A methionine tucked between two nearby cysteines marks the binding site on this target, an HMA domain-containing protein from Lachnospiraceae.

Target sequence: MVSDSGDITFHKGDKLHIVIDGMMCGMCESHIKDAIRKAVPEAKDVTASHESGEAGFTMAEEENREVLIGKLHAAIDPLGYRIIGDIGVKH

Starting design, a 68-residue minibinder: SLRDRIIRRLRGLSFREFDRIMRRYREEFRGEFGRRAIRSYADNYLRRHPEFRDDFDEYERNMERYLQ

A model of the two together, with the target as the first chain:
């Protein structure tokens, strides 16, 4: 998966993919899903898996790429988890 | 001991708070102290919430590796 670095906007329907270090069990998955829902209240199909180390959701509205990425970091980083690499759209 | 006192205080935390503390103070919880803290927390939690036994088994294994 390659992020669309030339596009300044995440579009409605985009399926965002987040690689996260540090999810250890199902309870950690709940932390991540809650953080995503706080950061992006309109997010659809919120998922998190400690087995794969991946989380994701579907955009309900378009939003500026850097603003959205900043909100996700602000919600997740204080919990002690670490986002790895670029957040991008999964096809 | 100070370490025993810390372990007792950790048992009063929610899992979210406990997990955050283990990560924030990773260096202090390396090795046997971290293993003791996790086991003590899990045993106490599971008395009231036994349905999370598998989750805590996974957490213990993975977090012990993370803390090393």
């Amino acid at each position: 998966m390659v992020s669309d670095s030339g596009d300044i906007t995440f579009h409605k329907g985009d399926k965002l993919h987040i690689v996260i270090d540090g999810m250890m069990c199902g309870m950690c998955e709940s932390h991540i899903k809650d953080a995503i829902r706080k950061a992006v209240p309109e997010a659809k199909d919120v998922t998190a898996s400690h087995e794969s180390g991946e989380a994701g959701f579907t955009m309900a509205e378009e939003e500026n790429r850097e603003v959205l990425i900043g909100k996700l970091h602000a919600a997740i980083d204080p919990l002690g988890y670490r986002i790895i690499g670029d957040i991008g759209v999964k096809h | 001991s100070l370490r025993d006192r810390i372990i007792r205080r950790l048992r009063g935390l929610s899992f979210r708070e406990f997990d955050r503390i283990m990560r924030r103070y990773r260096e202090e919880f390396r090795g046997e102290f971290g293993r003791r803290a996790i086991r003590s927390y899990a045993d106490n939690y599971l008395r009231r919430h036994p349905e999370f036994r598998d989750d805590f088994d996974e957490y213990e294994r993975n977090m012990e590796r993370y803390l090393q």

Every structure and outcome here comes from computation, and none has been measured. That methionine, target M27, sits in a helix, next to a loop carrying target G22, M24 and C25. The binder faces them mainly with helices 2 and 4. Below, residues belong to the binder unless marked as the target's. Each mutant is made from and compared with the working design, the best so far.

F56 and Y66, both in helix 4, rest against target M27 and M24 respectively. Is F56G with Y66N likely to make the binder stickier?

Prediction: No, likely less sticky. The mutant has no reliable bound position. Removing rings from both methionines probably costs hydrophobic contact, and glycine may also loosen the helix.

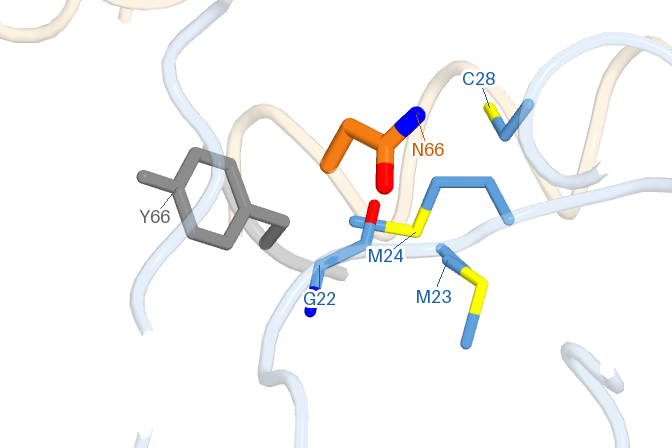
Y66N overlaid on the earlier pose near target G22, M23, M24 and C28, with the old side chain gray, the new one orange and target residues blue. The close-ups each come from a single predicted structure, whose polar contacts are dashed; the discussion ignores those that don't recur across predictions.

In helix 2, F15 lies against target M27, C28 and H31, while R20 grazes target P78 and L79. Is predicted binding preserved, improved or reduced following F15M and R20M?

Prediction: Reduced. No dependable complex emerges. Flexible methionine may be a poor substitute for a flat ring, though R20M could also be responsible.

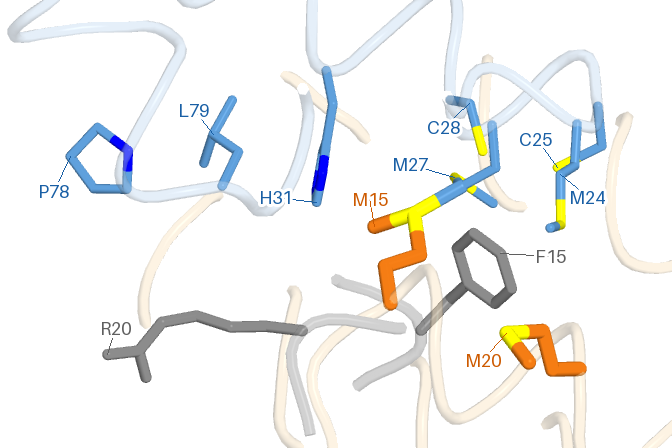
F15M and R20M near target M27, C28, H31, P78 and L79.

R20 brushes target P78 and L79, and E58 in helix 4 hydrogen-bonds to target H50, close to the like-charged target E51. Is the R20V, E58H mutant expected to bind more tightly than the working design?

Prediction: No, less tightly. Its placement is uncertain. Any relief of charge repulsion may be outweighed by disturbing the hydrogen bond, or by valine's poor fit in helices.

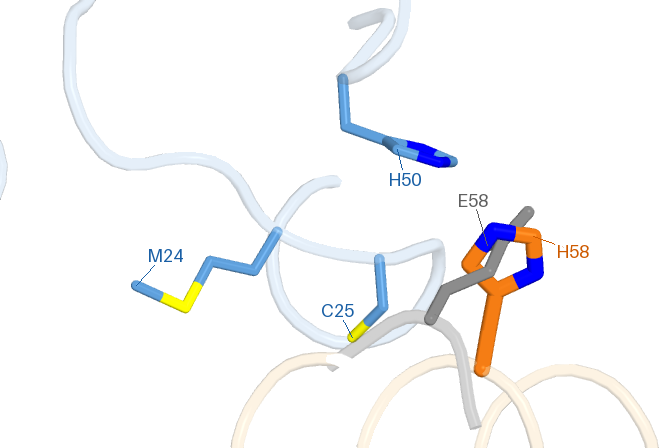
E58H near target M24, C25 and H50.

R23 in helix 2 hydrogen-bonds to the backbone of target G22 and touches target G80 and Y81, while E58 bonds to target H50. Is R23Y with E58Q a predicted improvement?

Prediction: No, it is a step backward. The new contacts cannot be trusted. Tyrosine may lack the flexible reach of arginine toward the target backbone, but its effect is inseparable from that of neutralizing E58.

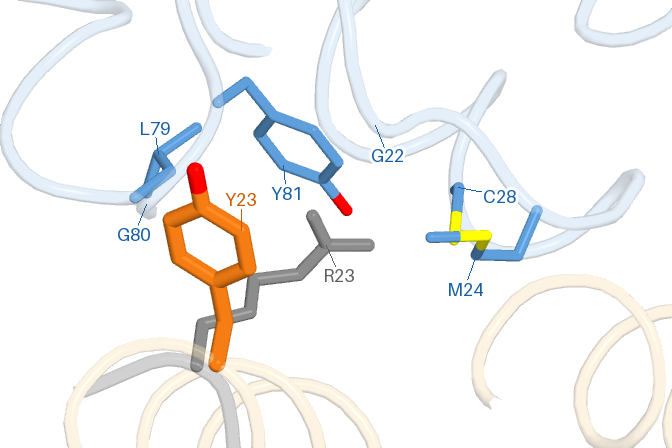
R23Y overlaid on the earlier pose near target G22, G80 and Y81.

R23 bonds to the target backbone at G22, and N62 in helix 4 does so at target M24. Is predicted binding better, worse or the same with R23V and N62R?

Prediction: Worse. No clear docking arrangement results. Valine's side chain cannot hydrogen-bond and arginine is much longer than asparagine, so both backbone links are plausibly lost.

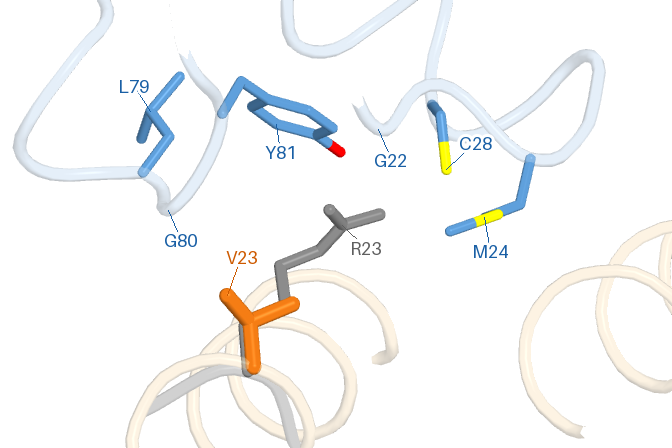
R23V overlaid on the earlier pose near target G22, G80 and Y81.

D19 in helix 2 hydrogen-bonds to target Y81, and D55 in helix 4 touches target C25 and M27. What is the call on D19I with D55L: keep, cut or indifferent?

Prediction: Cut; modelled binding worsens. The binder finds no convincing position. Despite the hydrophobic neighborhood, one or both sites may need a polar group.

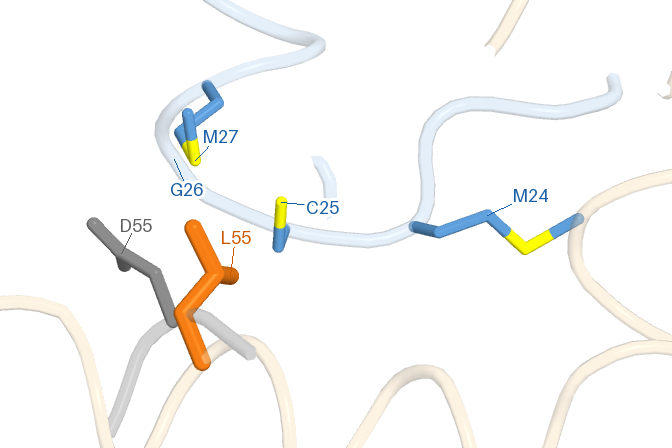
D55L overlaid on the earlier pose near target C25, G26 and M27.

F15 covers target M27, C28 and H31, while N62 bonds to the backbone of target M24. Are F15Y and N62I likely to make the binder stickier?

Prediction: No, likely less sticky. The interface is poorly defined. Isoleucine cannot make asparagine's hydrogen bond, and tyrosine's hydroxyl may be awkward to bury.

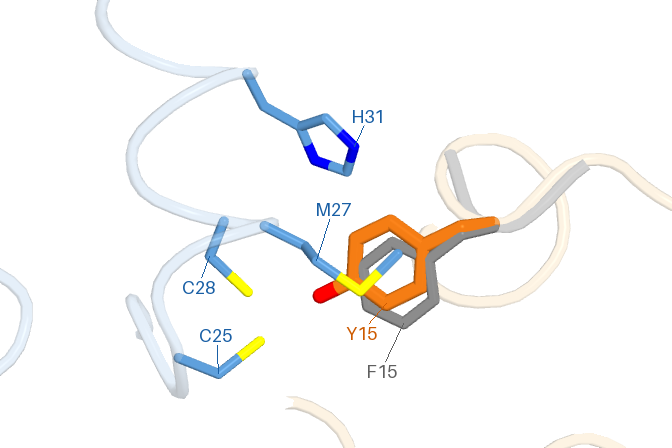
F15Y overlaid on the earlier pose near target M27, C28 and H31.

D19 bonds to target Y81, whereas R48 in helix 3 has no lasting target contact. Is predicted binding preserved, improved or reduced following D19H and R48Q?

Prediction: Improved, by a wide margin, and both mutations enter the working design. H19 hydrogen-bonds to the backbone of target G22 and nestles against target M24, C28 and Y81. R23 trades its backbone bond at target G22 for one at target G80 and gains a salt bridge to target D21. Histidine probably suits this spot by combining a ring surface with hydrogen bonding, although a contribution from R48Q cannot be excluded.

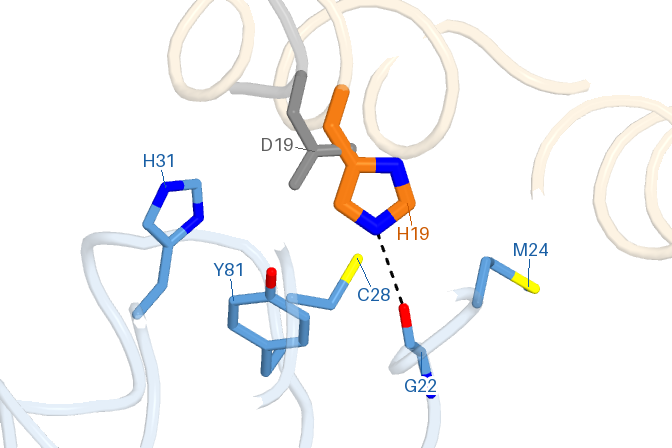
D19H near target G22, M24, C28, H31 and Y81.

F15 still meets target M27, C28 and H31, and R23 now links target D21 and G80. Is the F15V, R23Y mutant expected to bind more tightly than the working design?

Prediction: No, far less tightly. No credible bound structure appears. Valine probably underfills the ring's space, and tyrosine has no positive charge for the salt bridge.

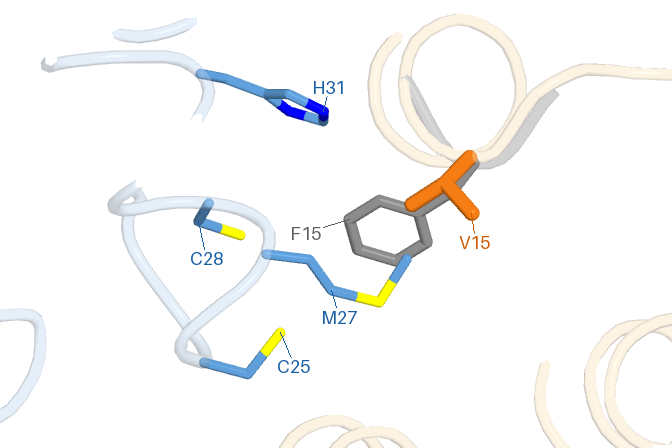
F15V overlaid on the earlier pose near target M27, C28 and H31.

R20 now leans on target L79 and G80, and N62 retains its bond to target M24. Is R20M with N62Y a predicted improvement?

Prediction: No, it is a large step backward. The docking is unresolved. Every replacement of N62 accompanies a loss, suggesting that its short amide matters, but R20M also appears in an earlier losing mutant.

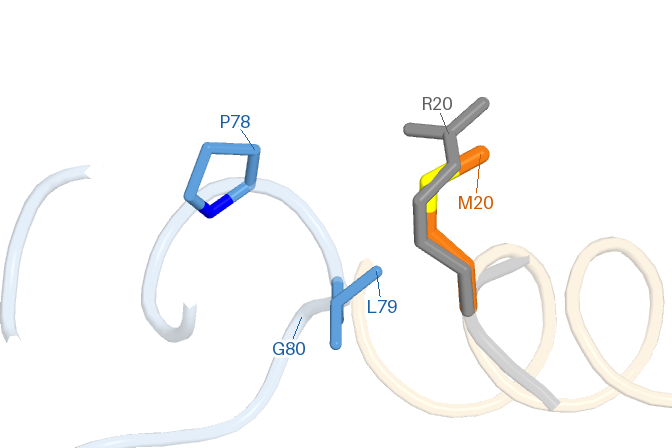
R20M overlaid on the earlier pose near target P78, L79 and G80.

F15 and D55 both touch target M27, and D55 now also hydrogen-bonds to the backbone of target G26. Is predicted binding better, worse or the same with F15L and D55S?

Prediction: Much worse. The mutant cannot be placed reliably. Leucine may not reproduce the ring's broad contact, and serine may be too short to reach the target backbone.

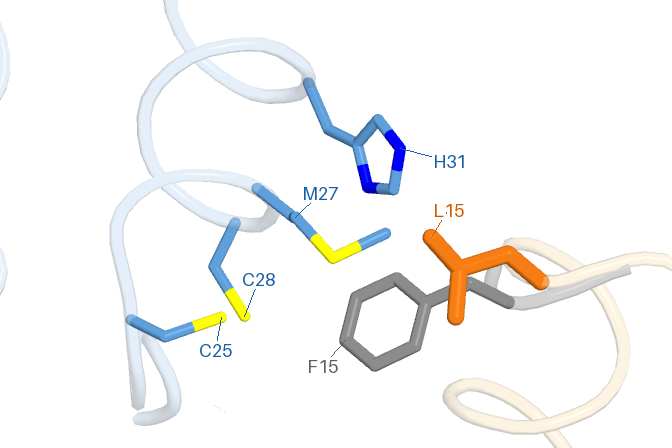
F15L overlaid on the earlier pose near target M27, C28 and H31.

R3 in helix 1 makes no consistent target contact, while Y66 rests on target M24. What is the call on R3E with Y66W: keep, cut or indifferent?

Prediction: Keep; modelled binding improves, and both mutations are carried forward. W66 stays on target M24, and R23 adds close contact with target D21. Tryptophan's larger ring may cover the methionine better, though the charge reversal at position 3 could also help.

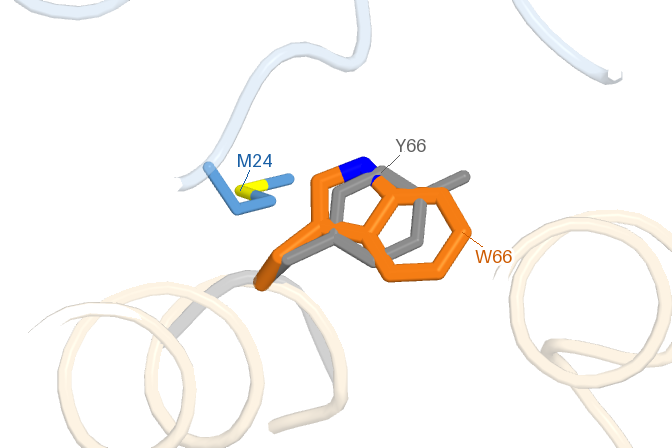
Y66W beside target M24.

S40 in helix 3 has no regular partner on the target, and the loop residue F52 touches target M27. Are S40D and F52D likely to make the binder stickier?

Prediction: No, likely far less sticky. D52 still reaches target M27, but D55 loses its bond to target G26. A carboxylate is probably a poor neighbor for methionine, and D40 may weaken its helix.

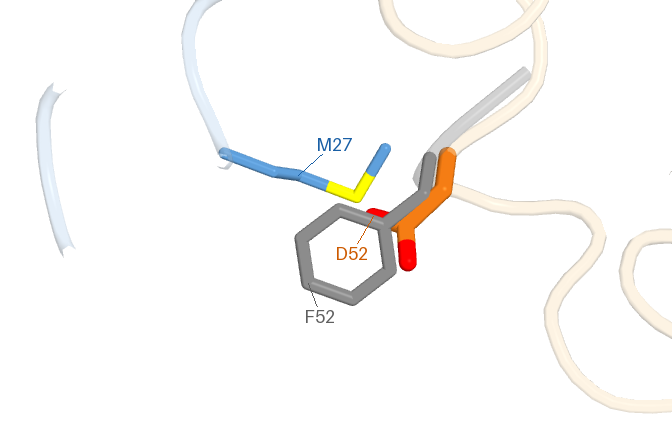
F52D beside target M27.

Neither E32 nor I38, both in helix 3, keeps contact with the target. Is predicted binding preserved, improved or reduced following E32D and I38V?

Prediction: Greatly reduced. R23 loses its salt bridge to target D21 and settles against target G80 and Y81. D55 loses its bond to target G26, while R20 gains one to the backbone of target P78. Direct contacts do not explain this; the shorter side chains may alter how the binder's helices fit together.

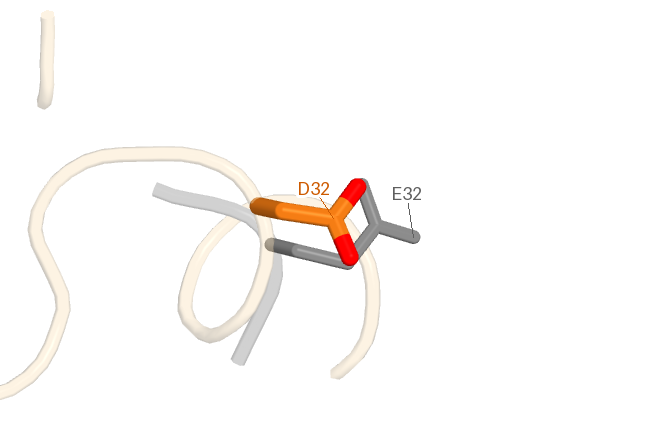
E32D, with no target residue close enough to draw.

R16 in helix 2 touches target L79, and Y59 in helix 4 spans target M24 and C25. Is the R16E, Y59L mutant expected to bind more tightly than the working design?

Prediction: No, far less tightly. E16 still meets target L79, but L59 reaches only target M24. D55 and W66 gain contacts, while H19, R20 and R23 lose their packing against target C28, L79 and G22 respectively. The smaller side chain or the reversed charge may unseat helix 2.

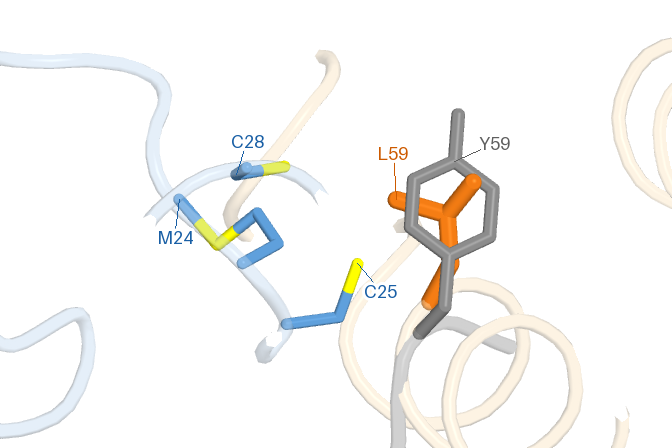
Y59L near target M24, C25 and C28.

R9 in helix 1 has no persistent target contact, and F56 lies on target M27. Is R9L with F56M a predicted improvement?

Prediction: No, it is about on par, so the working design stays. L9 does not engage the target, and M56 retains contact with target M27. A sizable hydrophobic side chain may be enough at position 56.

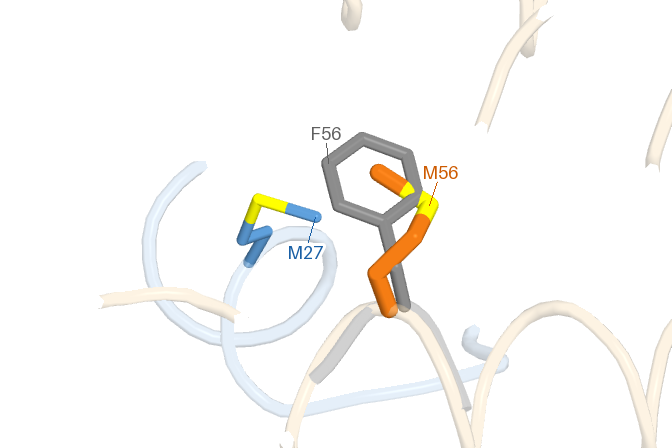
F56M beside target M27.

The best design overall carries R3E, D19H, R48Q and Y66W. It is predicted to bind far better than the start, with a confidently modelled interface.

Final sequence: SLEDRIIRRLRGLSFREFHRIMRRYREEFRGEFGRRAIRSYADNYLRQHPEFRDDFDEYERNMERWLQ

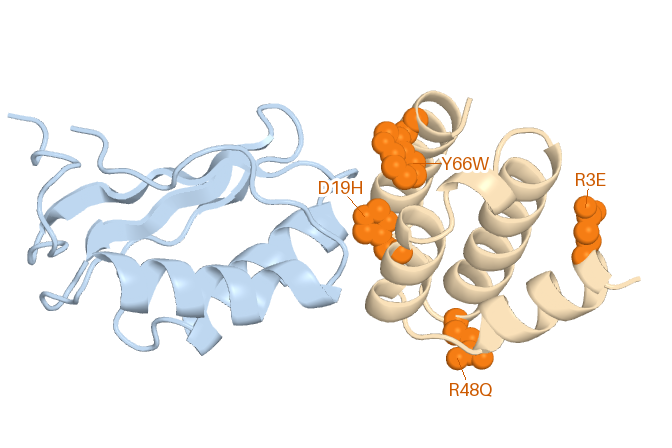
The final complex, with the target pale blue, the binder pale orange and the side chains changed by R3E, D19H, R48Q and Y66W as orange spheres.

The predictions favor hydrophobic cover for target M27 and M24. F15, Y45, F52 and F56 surround the former, with methionine apparently tolerated at position 56. Y59, M63 and a large ring at position 66 cover the latter.

They also favor well-placed polar groups: H19, D55 and N62 bond to the target backbone at G22, G26 and M24 respectively, and E58 bonds to target H50. A long, positive R23 links target D21 and G80.

Because mutations come in pairs, lessons about single positions remain inferences. The predictions argue against replacing F15, R23 or N62, putting small or charged residues in place of the rings around the methionines, and assuming that conservative changes outside the interface are harmless.